# Interface edits in a nanobody against a bacterial NAD(P)-binding domain-containing protein

The target, a bacterial NAD(P)-binding domain-containing protein (possibly a single domain of it): MKIVVIGGSGLIGSKLVNKLREHGHEAIPASPNSGVNTLTGEGLGEVLKGASVVVDVSNSPSFEEAAATNFFTTATRNLLQHEQAAGVRHHVALSVVGTDRLAARRPSDAEETIRGYFRAKLVQEKLIAESSIPYSIVHATQFFEFFKSIADASSDGTTVRLAPVLIQPMAAEDVAAAVGRGAVGAPVNGIVEVGGPQEFRLDEFVRQGLHAHNDPRTVVADVGAGYFGVEVDERTLVPGKDARLGETHFKTWLSQSTVSAIGASR

The starting binder, a 118-residue nanobody (VHH): EVQLVESGGGVVQPGRSLRLSCAASGFRFRRSLMHWVRQAPGKGLEWIGNIYRGGRTDYNPSLKSLVTISRDDSTNTLYLQMNSLRAEDTAIYYCARLIVILGPMMYWGKGTLVTVSS

Backbone model:
């Protein structure tokens, strides 16, 4: 079947396109690089002709609430409108485990940035759920690939301070596989949670990643550190007991992978 | 509301020095990993370097001898000192804040243009 992947050149999108093609599907990556712009609508009518499924793995270029809300609202409305016109039967979106819990408003001042991003994600999810198009929303946990970025964001250069909360991180390859299974399956008309096979304390996860890469920084558990400046409970970041689990264990992934330099995303 | 506002750009002669500022608000600046990046006309983004909470820095090896990043946590201000400027340093310079959700995300300022011209 024809499957259009919005954000098909990114980390998850490229892996997903390859997996869908390996299974005999016509997977079409769509992004501004290929002349498809979800904010303006440019290229959407053409690329969606004959499409059975649209998978949205795109992300806002900004985590700031107003910009992210504008991005997700505009892109999602344009997608759903063109999908309706093209007769698309399944809309699949990648989102985040804990989005509703992280989006909750708090009496807070200077630290409002990450919660605002999750409020923007909820707007996206609501627009999808309120549409007439059958859908599936995949909530994924943090990716193995980003253990060093987590360390860097919480480091003074020699010490990394992380809240000892639980995470259930997942290989990006397994995230792409889960989204792919969702795309070729029947619409759930709800949320499917996915996560890795192992729960970690966040500090232990990062400590193991840094150790495997001979990074000498000391990781310290700090109950006051939060998650990127946001207070979270022990299980805010982990999926429910019915989550579908990836198969890749972290140590296996570490033995096979190369640590990427921190990159800018725009 | 998060804001990053770069300033200090302008036209400068080759061989001279320039200091850019980035005023930050709406988040705990003193706890944040901050970056400088630039984009020359018709080119992709180039990472200049970062500064951790507490003041340690890492630099793009190709620029390390030409730039210094510093921060003032009492005024929520990030600085980029650039020395021995060349025509190829003409670019829009951005400060950025790292956050990790599903992957690394950078919140970018609007940028400040530096033109190195004789």
């Amino acid at each position: 079947m024809k499957i259009v992947v919005i954000g098909g050149s990114g980390l998850i999108g490229s892996k997903l396109v390859n997996k869908l093609r390996e299974h005999g599907h016509e997977a079409i990556p769509a992004s501004p690089n290929s002349g498809v712009n979800t904010l303006t609508g440019e290229g959407l009518g053409e690329v969606l002709k004959g499409a059975s499924v649209v998978v949205d793995v795109s992300n806002s270029p900004s985590f700031e609430e107003a910009a992210a809300t504008n991005f997700f609202t505009t892109a999602t409305r344009n997608l759903l409108q063109h999908e309706q016109a093209a007769g698309v039967r399944h809309h699949v979106a990648l989102s985040v485990v804990g989005t509703d819990r992280l989006a909750a408003r708090r009496p807070s001042d200077a630290e409002e940035t990450i919660r605002g991003y999750f409020r923007a994600k909820l707007v996206q999810e609501k627009l999808i759920a309120e549409s007439s198009i059958p859908y599936s929303i995949v909530h994924a946990t943090q990716f193995f690939e980003f253990f060093k970025s987590i360390a860097d964001a919480s480091s003074d250069g020699t010490t990394v301070r992380l809240a000892p909360v639980l995470i259930q991180p997942m290989a990006a390859e397994d995230v792409a596989a889960a989204v792919g299974r969702g795309a070729v399956g029947a619409p759930v008309n709800g949320i499917v949670e996915v996560g890795g096979p192992q729960e970690f304390r966040l500090d232990e996860f990062v400590r193991q990643g840094l150790h495997a890469h001979n990074d000498p920084r000391t990781v310290v558990a700090d109950v006051g550190a939060g998650y990127f400046g946001v207070e979270v409970d022990e299980r805010t970041l982990v999926p429910g007991k019915d989550a579908r689990l990836g198969e890749t264990h972290f140590k296996t992934w570490l033995s096979q992978s190369t640590v990427s330099a921190i990159g800018a995303s725009r | 509301e998060v804001q990053l506002v770069e300033s200090g750009g302008g036209v400068v002669q080759p061989g001279r020095s320039l200091r850019l500022s980035c005023a930050a608000s709406g988040f705990r600046f003193r706890r944040s990993l901050m970056h400088w990046v630039r984009q020359a006309p018709g080119k992709g983004l180039e990472w200049i370097g970062n500064i951790y909470r507490g003041g340690r820095t890492d630099y793009n090896p190709s620029l390390k001898s030409l730039v210094t990043i510093s921060r003032d946590d009492s005024t929520n201000t990030l600085y980029l000192q650039m020395n021995s400027l060349r025509a190829e340093d003409t670019a829009i310079y951005y400060c950025a804040r790292l956050i990790v959700i599903l992957g690394p995300m950078m919140y970018w300022g609007k940028g400040t243009l530096v033109t190195v011209s004789s």

The site combined an aromatic patch on the target (F63, Y117, F118, F228), a stretch from F146 to A153, and a polar loop (S155 to T158). The nanobody's CDR3 covered the first two, while CDR2 lay against the loop. Numbering is sequential along each chain rather than by an antibody scheme. All structures and binding effects described here were computed, and none was measured.

Each round edited the working design, the best nanobody up to that point.

## Round 1

R56->K in CDR2 was computed to be favorable and was carried forward. Arginine had rested against target G157 and T158, whereas lysine touched only G157. In CDR3, I101 gained contact with target F63 as R97 lost it. Lysine retains the charge with a smaller end group, which may have fitted the loop more easily, but the contacts offered no clear explanation.

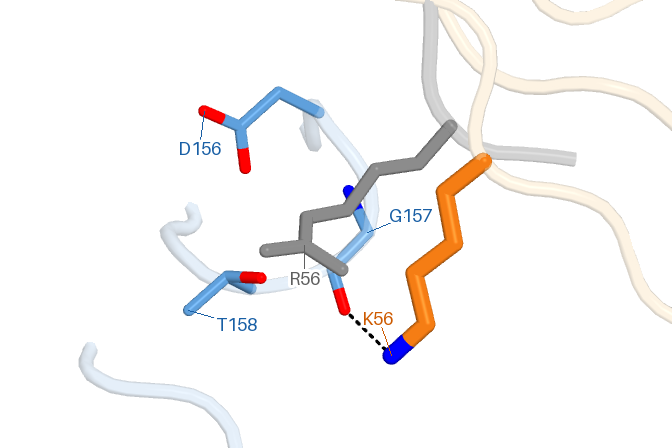
R56->K beside target D156, G157 and T158, with the old side chain in gray, the new one in orange and target residues in blue. Throughout, dashed lines are the polar contacts of just the one model drawn; a bond that most other predictions lack is treated as absent in the text.

## Round 2

Y52->L in CDR2 with I99->V in CDR3 was computed to be unfavorable, and neither was kept. Tyrosine had lain across target S155, D156 and G157, a loop that leucine only grazed. V99 added target I114 and F228 to the F63 contact made by isoleucine. Losing the flat ring may have outweighed this gain, although the edits were not separated.

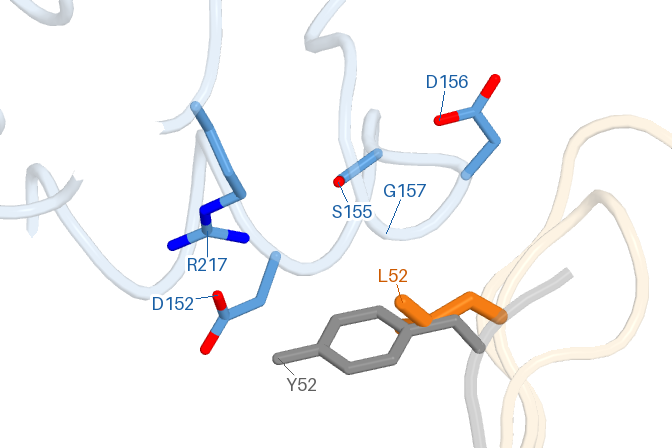
Y52->L with target D152, S155, D156 and G157.

## Round 3

P104->A in CDR3 was dropped after being computed to be unfavorable. Proline had contacted target F146 and S149, and alanine retained only F146. New contacts from binder L98 to target S149 and binder L102 to target S95 did not compensate. The proline ring probably supplied both packing surface and backbone rigidity.

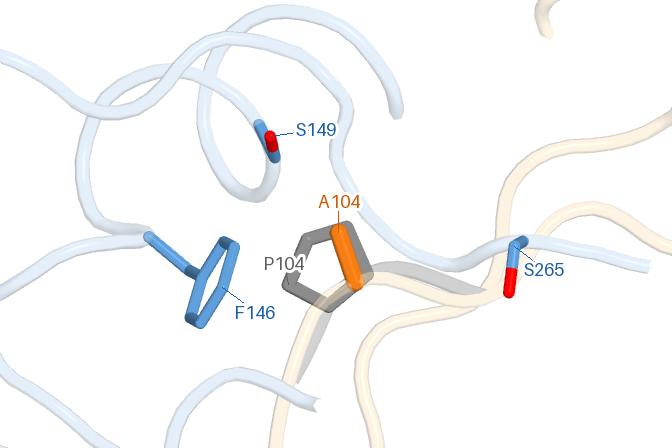
P104->A among target F146, S149 and S265.

## Round 4

Y52->N was computed to be strongly unfavorable and was discarded. The variant could not be placed reliably on the target, leaving its contacts unknown. A small amide probably could not replace the broad face that tyrosine presented to target S155 through G157.

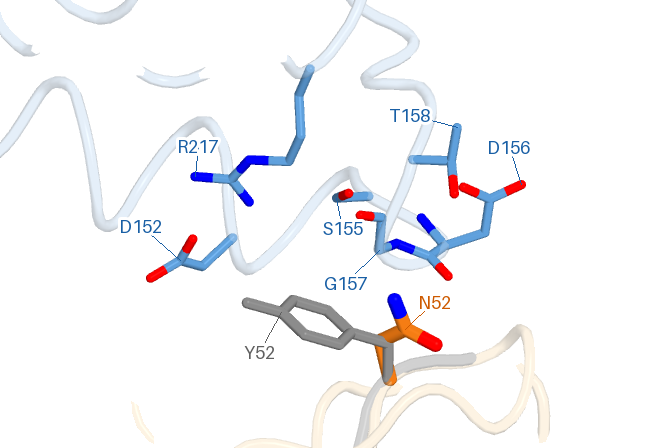
Y52->N laid onto the earlier design's pose, near target S155, D156 and G157.

## Round 5

Together, G103->F and P104->G in CDR3 were computed to be strongly unfavorable, so the working design stood. G103 had only brushed target F146, while P104 sat against F146 and S149. No dependable complex emerged for the variant. Crowding by phenylalanine or loosening of the loop by glycine could each have contributed.

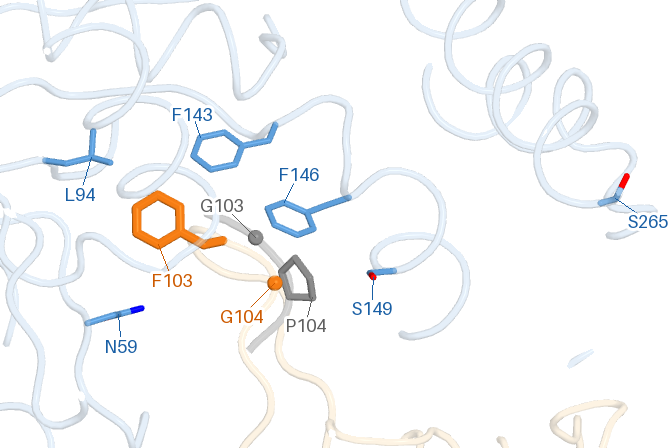
G103->F and P104->G with target F143, F146 and S149.

## Round 6

Y52->P was computed to be strongly unfavorable and was not retained. The binding mode became uncertain. Proline lacks the aromatic face that had covered target S155 through G157, and its restricted backbone may also have distorted CDR2.

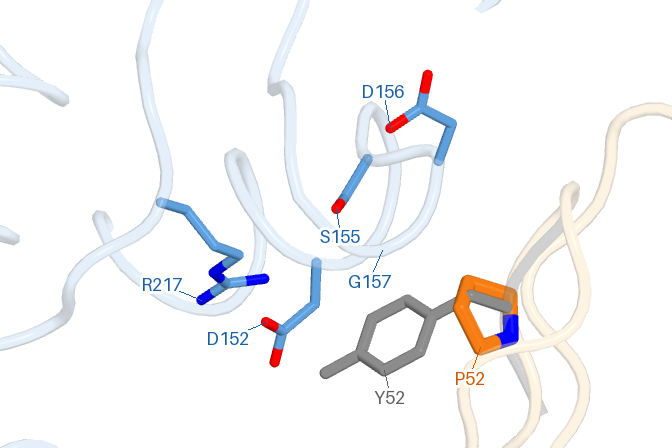
Y52->P next to target S155, D156 and G157.

## Round 7

L102->Q in CDR3 was computed to be favorable and entered the working design. Leucine had contacted target V96 and F143, whereas glutamine kept only V96. Elsewhere, binder V2 formed a backbone hydrogen bond to target E64, and binder V100 reached target A153. The benefit may therefore have come from a small resettling of the interface around the more flexible side chain.

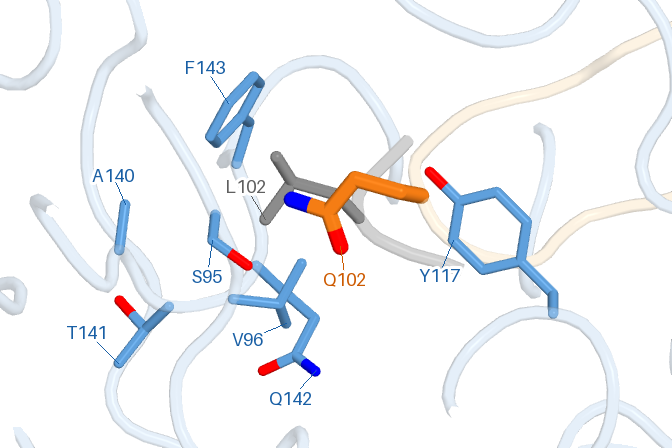
L102->Q surrounded by target S95, V96, Y117 and F143.

## Round 8

R53->S in CDR2 was computed to be strongly unfavorable, and arginine stayed. It had hydrogen-bonded to the backbone of target A153 and lain against S154 and D156, while serine merely skimmed S155 and D156. The contacts gained in round 7 disappeared, although binder Q102 acquired hydrogen bonds to the backbone of target S95 and A140. Arginine's reach, and perhaps its positive charge beside target D156, appeared to matter more.

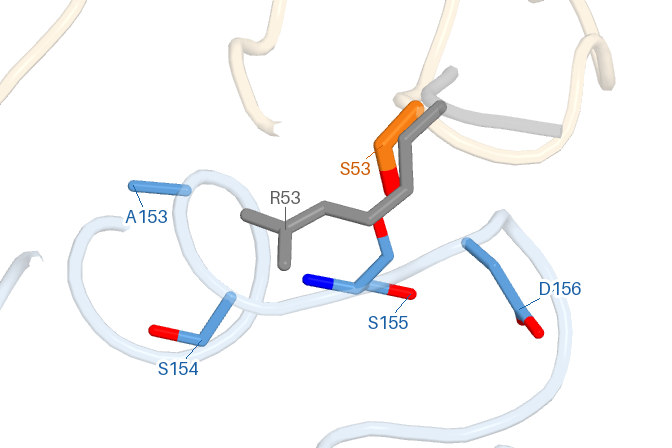
R53->S alongside target A153 through D156.

## Round 9

The CDR3 pair I99->Q and Q102->I was computed to be favorable, and both edits were carried forward. Q99 preserved the contact with target F63. I102 kept target V96 and added F63, Y117 and F118, while binder Y107 gained a hydrogen bond to the F63 backbone. A nonpolar side chain plausibly suited this aromatic patch, but neither edit could be credited alone.

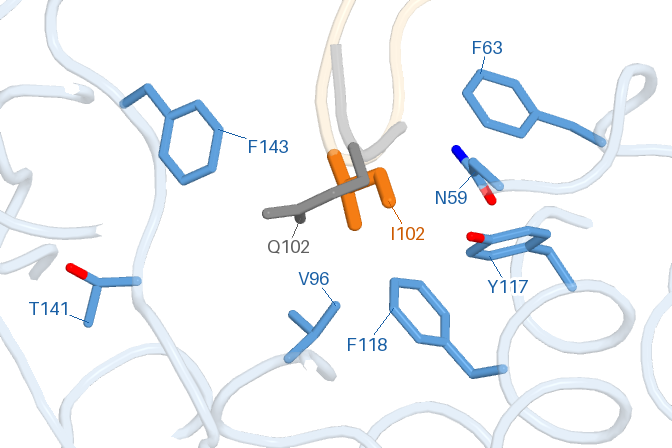
Q102->I among target F63, V96, Y117 and F118.

## Round 10

I102->V was computed to be roughly neutral, and isoleucine was retained. The shorter valine still met target F63, Y117 and F118 but no longer reached V96. Binder I101 also lost its backbone hydrogen bond to target Y227. Neither interaction seemed essential in this setting.

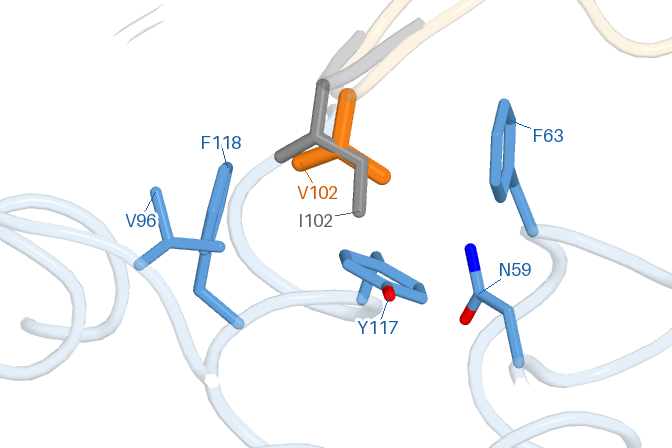
I102->V with target F63, V96, Y117 and F118.

## Round 11

Y52->R was rejected, having been computed to be strongly unfavorable. Its position on the target could not be assigned with confidence. Despite the nearby acidic target residues D152 and D156, a flexible cation apparently could not substitute for tyrosine's ring against the loop.

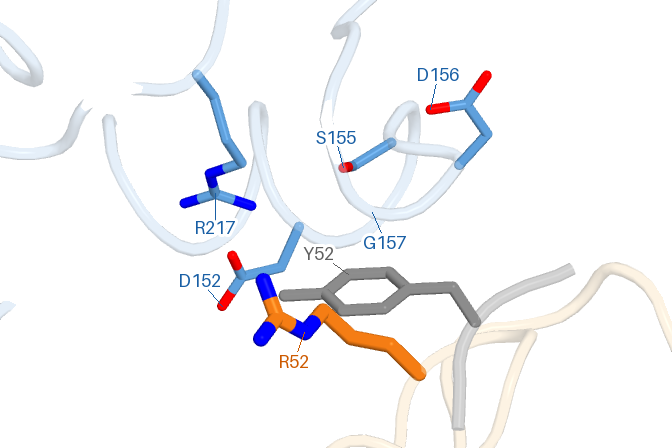
Y52->R near target D152, D156 and R217.

## Round 12

R28->Y in CDR1 with V100->L in CDR3 was computed to be strongly unfavorable, and both were discarded. R28 had formed a salt bridge with target E111, and V100 had nestled among target S149, I150, A153 and F228. The variant gave no trustworthy structure of the complex. Loss of the charge pair, crowding by leucine, or both may have been responsible.

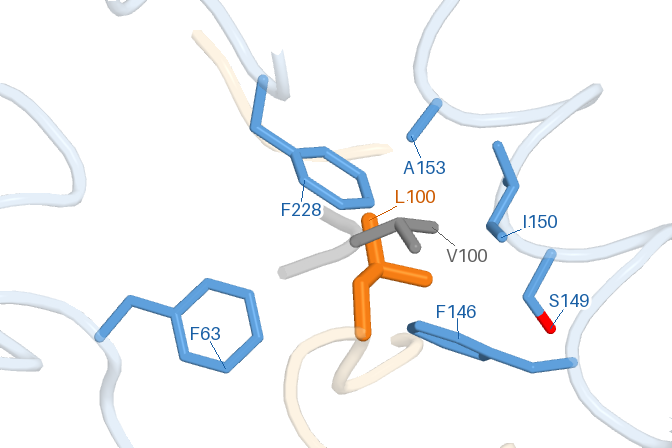
V100->L amid target S149, I150, A153 and F228.

## Round 13

Combining R53->Y and V100->F was computed to be unfavorable, leaving the working design unchanged. Y53 contacted target S155 and D156 but lacked arginine's hydrogen bond to the A153 backbone. F100 kept target S149, I150 and F228 and exchanged A153 for F146. A larger residue could thus be accommodated at binder position 100, but both edits gave up target A153 and either could have carried the cost.

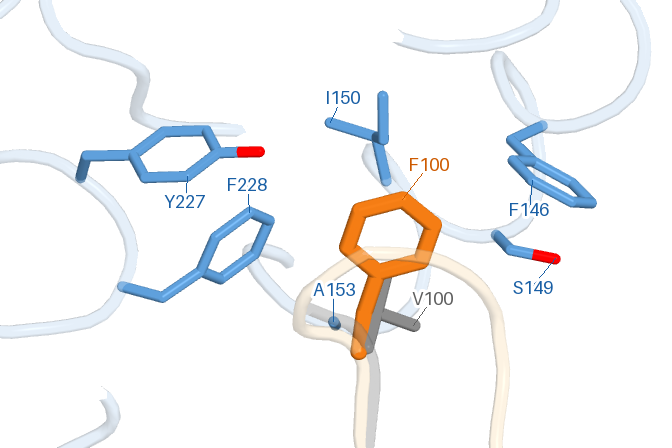
V100->F with target F146, S149, I150, A153 and F228.

## Round 14

R31->G in CDR1 with M105->S in CDR3 was computed to be unfavorable and was not adopted. Neither residue at binder position 31 touched the target consistently. Methionine had spanned target P61, S62 and F63, whereas serine contacted F63 and hydrogen-bonded to the P61 backbone. Binder I102 lost target F63, and binder Y107 lost both target S62 and its hydrogen bond to F63. Reduced packing was a plausible cause, though glycine might also have loosened CDR1.

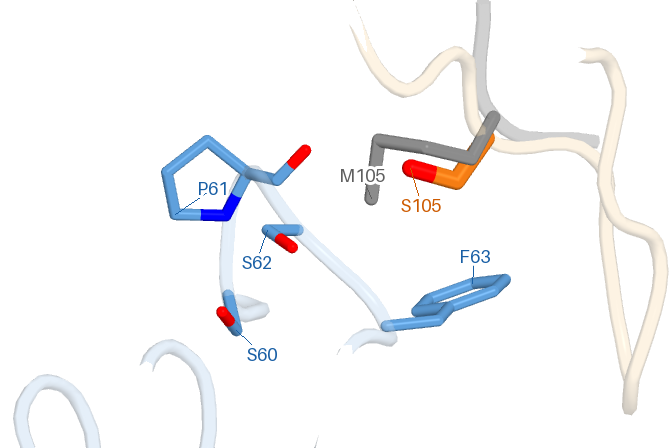
M105->S beside target S60 through F63.

## Round 15

K56->N with I102->Q was computed to make little difference, so K56 and I102 remained. N56 traded contact with target G157 for a hydrogen bond to the D156 backbone. Q102 kept target V96 but left the aromatic patch, and binder I101 lost its hydrogen bond to target Y227. The edits may have offset each other, or isoleucine's extra packing may have contributed little.

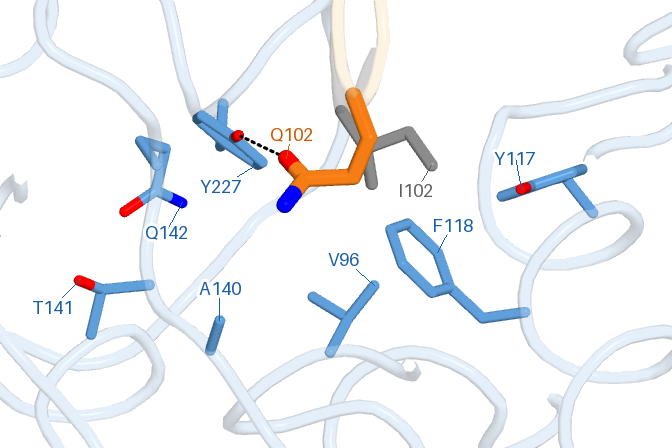
I102->Q near target V96, Y117, F118 and Y227.

## Round 16

Y52->H was computed to be strongly unfavorable, and tyrosine was kept. Histidine still lay against target D156 and G157 but lost S155. That even another aromatic ring fell short suggested a need for tyrosine's size or hydroxyl group.

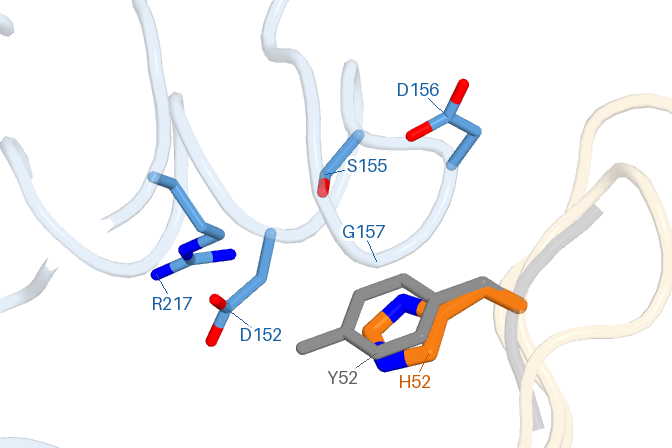
Y52->H alongside target S155, D156 and G157.

## Round 17

L98->R and I102->L in CDR3 were together computed to be strongly unfavorable and were dropped. L98 had only lightly touched target S149, D152 and A153, while I102 had engaged target V96 and the aromatic patch. The variant had no reliable binding mode. A bulky charge at position 98 may have been disruptive, and leucine at 102 had already ranked below glutamine in round 7.

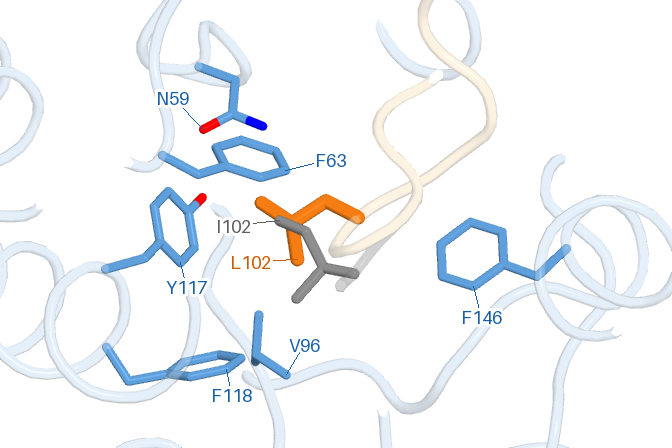
I102->L among target F63, V96, Y117 and F118.

## The resulting design and the target's preferences

The best design was that of round 9, which differed from the start by R56->K, I99->Q and L102->I. It was computed to be far more favorable than the starting nanobody, and its interface was predicted with confidence.

Its sequence: EVQLVESGGGVVQPGRSLRLSCAASGFRFRRSLMHWVRQAPGKGLEWIGNIYRGGKTDYNPSLKSLVTISRDDSTNTLYLQMNSLRAEDTAIYYCARLQVIIGPMMYWGKGTLVTVSS

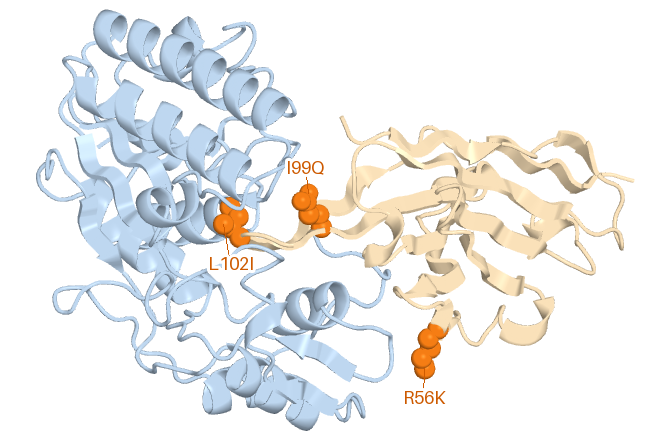
The whole final complex, with the target in pale blue, the binder in pale orange and the side chains that differ from the start as orange spheres.

At the target's polar loop, the predictions favored binder Y52 lying across S155 through G157 and binder R53 reaching the A153 backbone. These were the clearest requirements, since every variant that replaced either ranked lower. Lysine was preferred to arginine at binder position 56.

Across the aromatic patch and the F146 to A153 stretch, the predictions favored a largely nonpolar CDR3 built on V100, I101, P104 and M105, although only the proline among these was tested alone. Binder position 102 was more permissive, accepting isoleucine, valine or glutamine, and position 99 accepted glutamine. Binder R28 added a salt bridge to target E111.

The predictions argued against replacing binder Y52, shortening R53, removing P104 or placing leucine at 102. On the weaker evidence of paired edits, they also discouraged enlarging V100 or G103, shrinking M105, removing the charge of R28 and introducing one at position 98.